# An antibody Fv against Ciliophora nuclear transport factor 2

Target, nuclear transport factor 2: MADFNSVGLQFVQYYYNQFQVNRAELTNLFTDQSMLSFEGEHFRGTQQIIQKFQSLGMQKISHQIVTHDVQPSSTPGGIIIFVTGLLKMDEDAPMKFTQVFHLNQTPSGSYYVHNTVFRLNLG

Starting Fv, numbered sequentially along each chain: VH: QVQLVQSGAEVKKPGSSVKVSCKASGGTFSSMILSWVRQAPGQGLEWMGGIIIALGITNYAQKFQGRVTITADESTSTAYMELSSLRSEDTAVYYCARNLLRLPNLALDVWGQGTTVTVSS VL: QSVLTQPPSVSEAPRQRVTISCSGSSSNIGSNDVNWYQQLPGKAPKLLIYYNDDRPSGVSDRFSGSKSGTSASLAISGLQSEDEADYYCAAWDNSLREGVFGGGTQLTVL

All structures and effects on binding described here are computed predictions, not measurements.

## CDR-H2 and target Y14

The first variant, heavy-chain L55A, shortened a CDR-H2 leucine that lay against target F11 and Y14. The swap sharply reduced predicted affinity, and the variant could not be placed reliably on the target. Alanine was probably too short to cover the two aromatic rings.

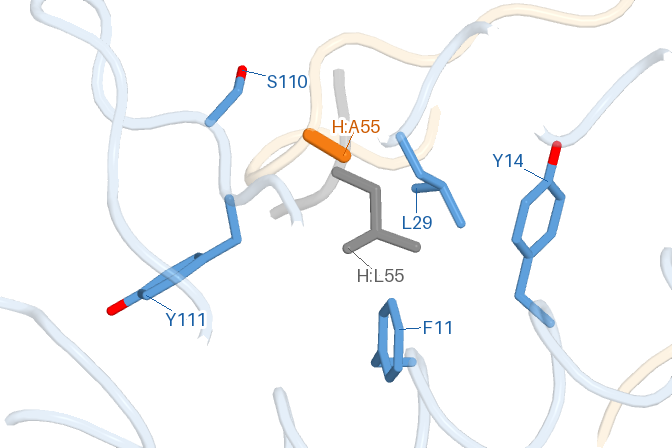
Heavy-chain L55A overlaid on the parent's pose near target F11 and Y14, with the old side chain gray, the new one orange and target residues blue. In every panel, a dashed line is a polar contact in that particular model; the discussion ignores those that don't recur across predictions.

Heavy-chain I57A trimmed a nearby isoleucine that also rested on target Y14. Relative to the parent sequence, it made the modelled interaction stronger, and it was carried forward. A57 still met Y14, while heavy-chain I52 reached target Q10 and the backbone of heavy-chain L101 hydrogen-bonded to target Q13. Light-chain R97 traded contact with target N22 for a hydrogen bond to the target V21 backbone. Less bulk may have let the loops settle more comfortably.

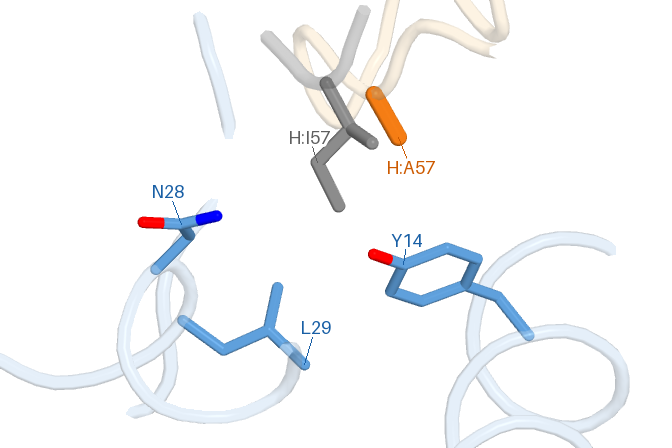
Heavy-chain I57A with target Y14, N28 and L29.

Heavy-chain I52M replaced the isoleucine now touching target Q10 and Y14. The model indicated severely impaired binding, with no dependable arrangement of the complex. Methionine is also hydrophobic, but its long, flexible chain may have been a poor substitute for a compact, branched one.

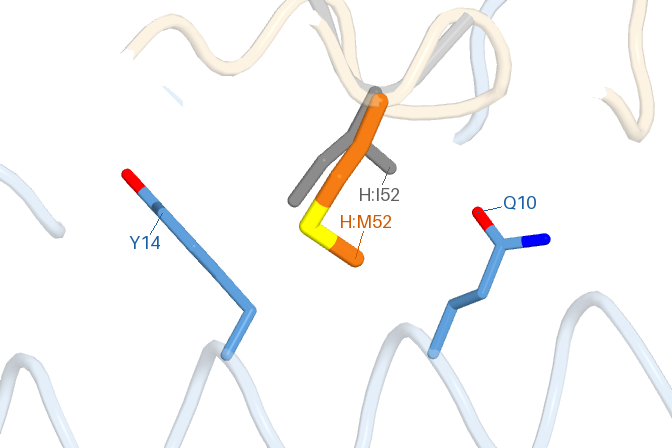
Heavy-chain I52M with target Q10 and Y14.

## The heavy-chain loops along the target helix

In CDR-H1, heavy-chain S31E changed a serine that hydrogen-bonded to the target D3 backbone and, through its own backbone, to target Q10. The swap seemed to strongly disfavor complex formation, leaving the binding geometry uncertain. Glutamate lacks serine's hydrogen-bond donor, and it may also have brought unwelcome bulk and negative charge close to D3.

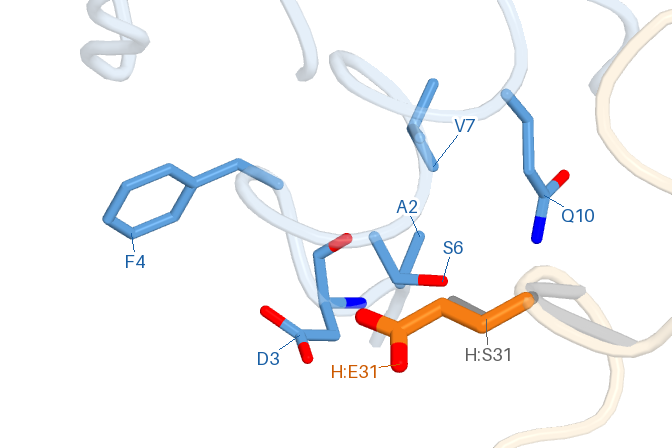
Heavy-chain S31E overlaid on the parent's pose near target D3, S6, V7 and Q10.

Heavy-chain R102H altered a CDR-H3 arginine that only grazed target Q13. Under this swap, predicted binding was much worse, and no trustworthy placement emerged. So faint a contact does not explain the loss, although the arginine's charge or its influence on loop shape could have mattered.

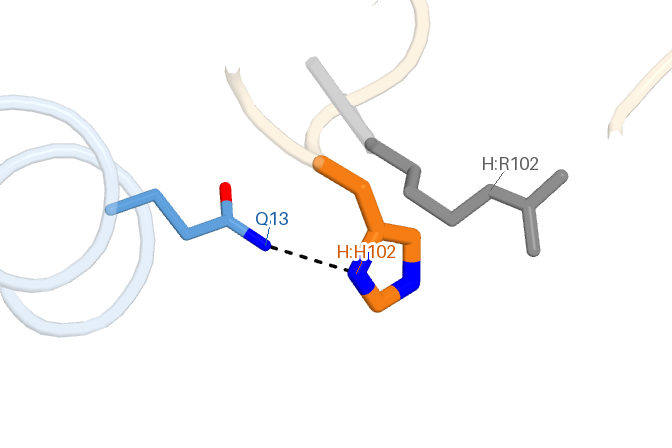
Heavy-chain R102H with target Q13.

Heavy-chain L55M returned to the leucine on target F11 and Y14, with a side chain of similar size. It greatly reduced computed affinity, and the model could not position the Fv with confidence. Together with L55A, this suggested that the site needed leucine's branched shape as well as hydrophobic volume.

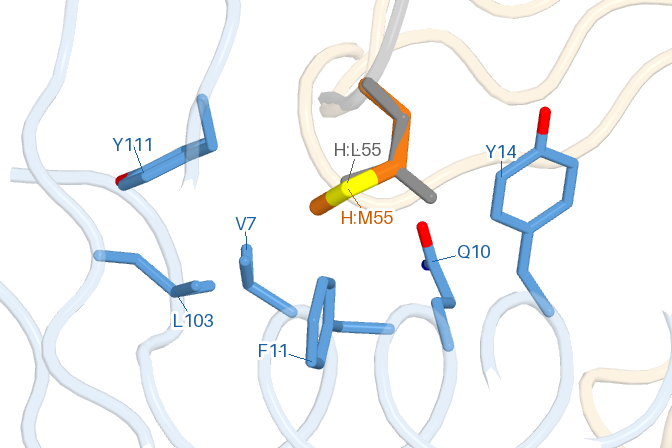
Heavy-chain L55M with target V7, F11, Y14 and Y111.

Heavy-chain A57G removed the methyl group resting on target Y14. Relative to the parent sequence, the predicted interaction was far weaker, with no well-defined binding mode. Glycine probably gave up a useful contact and may have loosened the loop, so the benefit of trimming this position stopped at alanine.

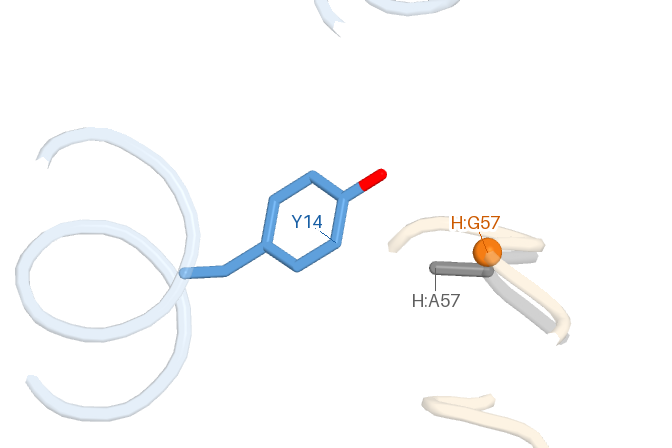
Heavy-chain A57G with target Y14.

## CDR-H3 and target Q13

Heavy-chain L103V shortened a CDR-H3 leucine whose backbone hydrogen-bonded to target Q13. The model indicated improved binding, and the variant became the parent sequence. V103 kept that bond and nestled against target Q13 and Y14, although heavy-chain L101 lost its own bond to Q13. Valine branches closer to the backbone, which likely put its methyl groups in a better place to meet the helix.

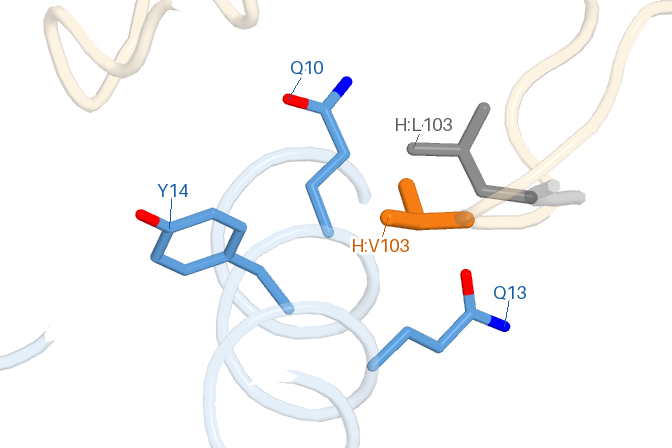
Heavy-chain L103V with target Q10, Q13 and Y14.

Heavy-chain L101G stripped the side chain from a residue in only marginal contact with target S6, Q10 and Q13. It seemed to heavily disfavor complex formation, and no reliable complex was obtained. Those light contacts hardly account for the result, but glycine may have made CDR-H3 too mobile.

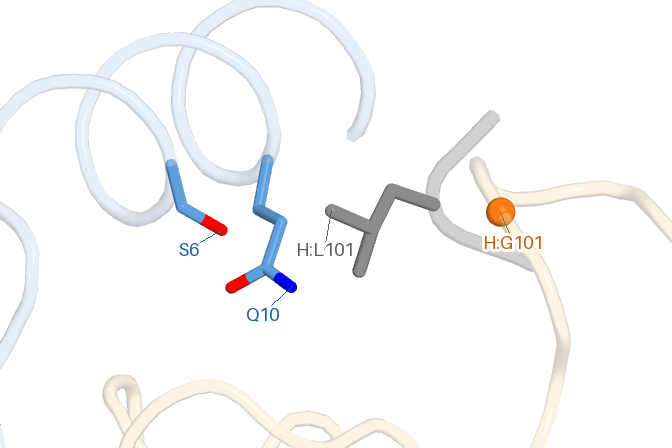
Heavy-chain L101G with target S6 and Q10.

Heavy-chain V103S put a small polar residue in place of the valine that lay on target Q13 and Y14 and hydrogen-bonded to Q13. Computed binding was much worse, and the Fv's position was left in doubt. Serine could in principle make the same backbone bond, so the loss of nonpolar surface was the likelier cause.

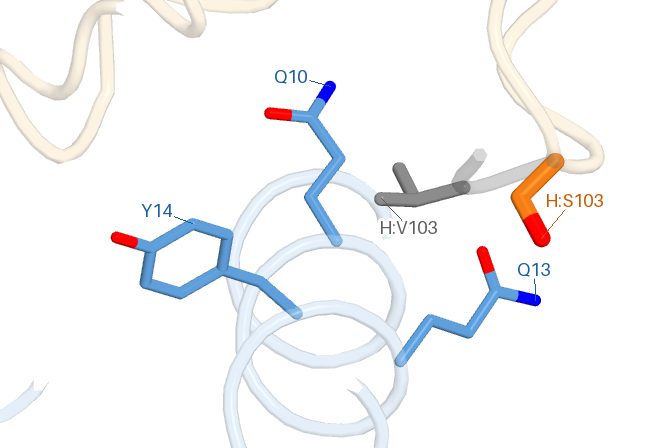
Heavy-chain V103S overlaid on the parent's pose near target Q10, Q13 and Y14.

## Around target Q10 and Y14

Heavy-chain I33F enlarged a CDR-H1 residue that sat against target Q10. The swap markedly lowered predicted affinity and gave no convincing fit to the target. A rigid aromatic ring was probably too bulky for the space beside Q10.

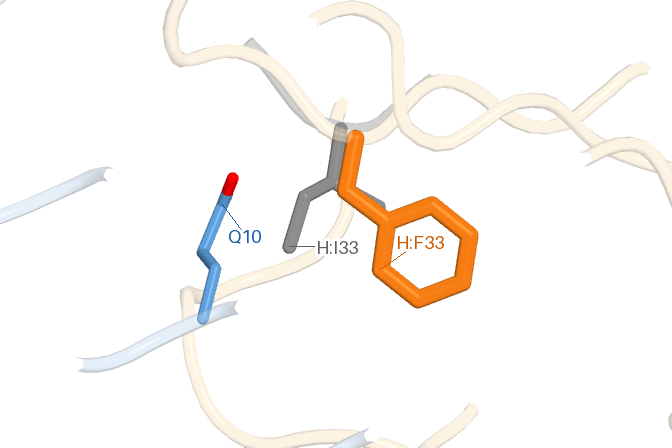
Heavy-chain I33F with target Q10.

Heavy-chain I52L exchanged the isoleucine on target Q10 and Y14 for its isomer. Relative to the parent sequence, it made the modelled interaction much weaker. L52 still touched Y14 but no longer Q10. Since methionine had also fared badly, branching next to the backbone appeared to matter here.

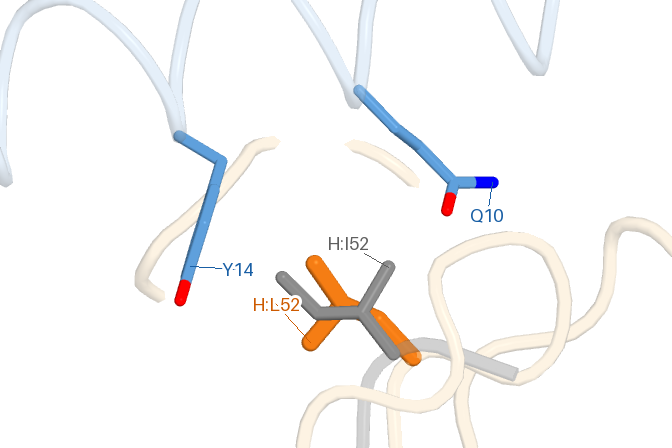
Heavy-chain I52L with target Q10 and Y14.

Heavy-chain I33Q introduced an amide where isoleucine contacted target Q10. The prediction was for improved binding, and the swap joined the parent sequence. Q33 preserved the contact and added a hydrogen bond to Q10, while heavy-chain V103 also came to rest on Q10. A slender polar side chain probably complemented the target's amide in a way that isoleucine and phenylalanine could not.

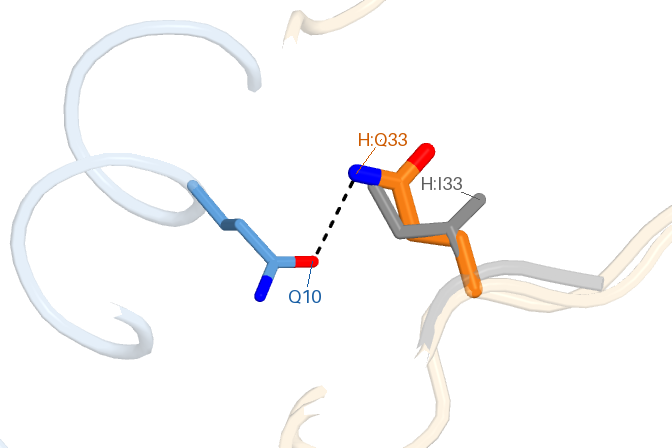
Heavy-chain I33Q with target Q10.

Heavy-chain V103L restored leucine where valine now touched target Q10, Q13 and Y14 and hydrogen-bonded to Q13. The reversal seemed to disfavor complex formation. L103 kept both kinds of contact with Q13 but lost Q10 and Y14. A new hydrogen bond from heavy-chain S30 to the target A2 backbone apparently did not compensate, again pointing to valine's closer fit.

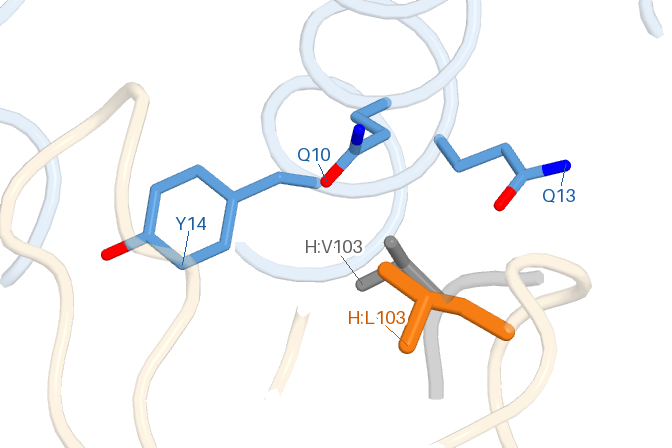
Heavy-chain V103L with target Q10, Q13 and Y14.

Heavy-chain M32L changed a CDR-H1 methionine that just brushed target Q10. Predicted binding was essentially unaffected, and the parent sequence was retained. L32 was equally peripheral, which probably explained the tolerance. Heavy-chain S31 lost its hydrogen bond to the target D3 backbone at no evident cost, so that bond alone was unlikely to explain the S31E result.

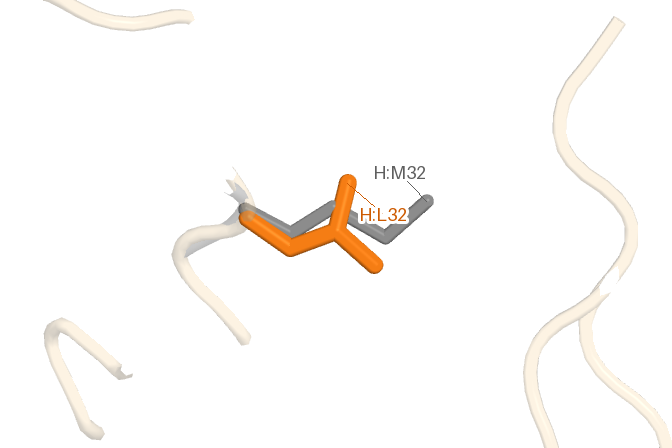
Heavy-chain M32L, with no target residue near enough to be shown.

Heavy-chain A57L added bulk to the alanine on target Y14. The swap reduced computed affinity by a wide margin. L57 still touched Y14, but heavy-chain I52 lost contact with that ring and heavy-chain V103 with target Q10. Leucine may have pushed its neighbors off the helix, consistent with the earlier gain from trimming isoleucine.

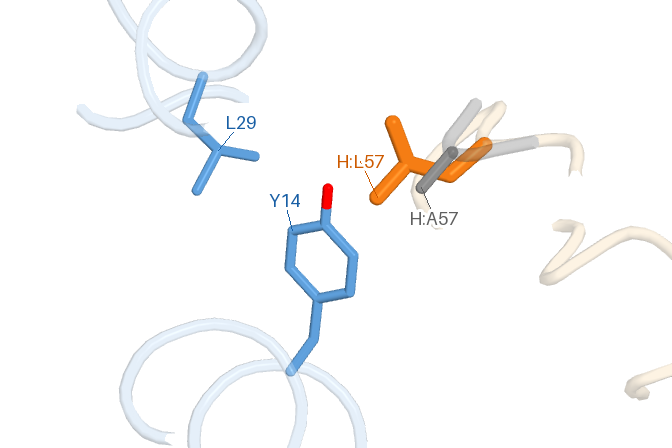
Heavy-chain A57L with target Y14 and L29.

## CDR-L3 and target V21 and N22

Light-chain R97L replaced an arginine that hydrogen-bonded to the target V21 backbone and was by now back against target N22. The modelled interaction was neither appreciably stronger nor weaker, and the swap was not kept. L97 lay against both V21 and N22, so nonpolar contact may have made up for the lost hydrogen bond.

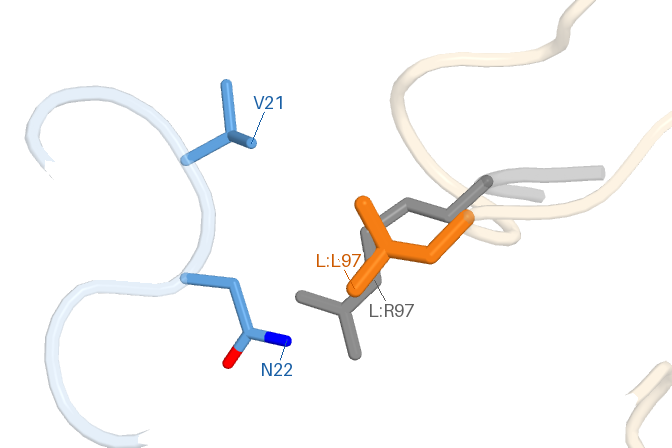
Light-chain R97L with target V21 and N22.

## The interface as a whole

The best design carried heavy-chain I33Q+I57A+L103V. It was predicted to bind far better than the starting Fv, with a confidently modelled interface.

Final sequence: VH: QVQLVQSGAEVKKPGSSVKVSCKASGGTFSSMQLSWVRQAPGQGLEWMGGIIIALGATNYAQKFQGRVTITADESTSTAYMELSSLRSEDTAVYYCARNLLRVPNLALDVWGQGTTVTVSS VL: QSVLTQPPSVSEAPRQRVTISCSGSSSNIGSNDVNWYQQLPGKAPKLLIYYNDDRPSGVSDRFSGSKSGTSASLAISGLQSEDEADYYCAAWDNSLREGVFGGGTQLTVL

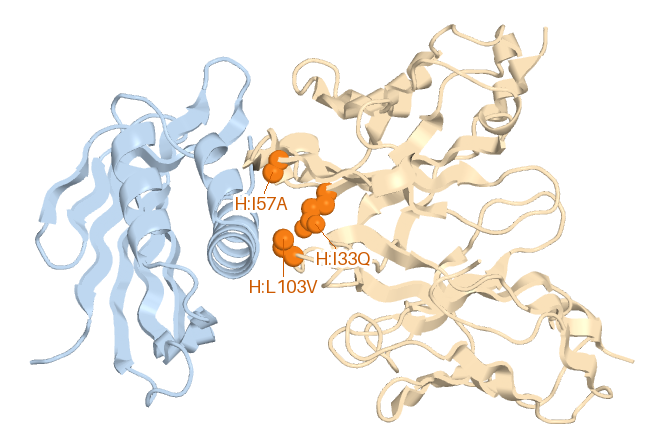
The final complex, with the target pale blue, the Fv pale orange and the side chains changed from the start shown as orange spheres.

The predictions favored a close fit of the heavy-chain loops to the target helix bearing Q10, F11, Q13 and Y14. The target's aromatic rings were best met by specific aliphatic shapes: heavy-chain L55 across F11 and Y14, with I52 and the small A57 also on Y14. Target Q10 favored a hydrogen-bonding partner in heavy-chain Q33, alongside the backbone of a small residue, heavy-chain S31. Compact heavy-chain V103 spanned target Q10, Q13 and Y14, with its backbone bonded to Q13. Heavy-chain A54, which touched target V7 and paired with the target Y111 backbone, and heavy-chain framework residue E74, on target G109, were not tested.

On the heavy chain, the predictions argued against glutamate at 31, phenylalanine at 33, glycine or large side chains at 57, serine or leucine at 103, and even conservative swaps at 52 and 55. They also favored keeping heavy-chain L101 and R102, despite their faint contacts. Heavy-chain 32 and light-chain 97 each tolerated leucine, with no predicted gain.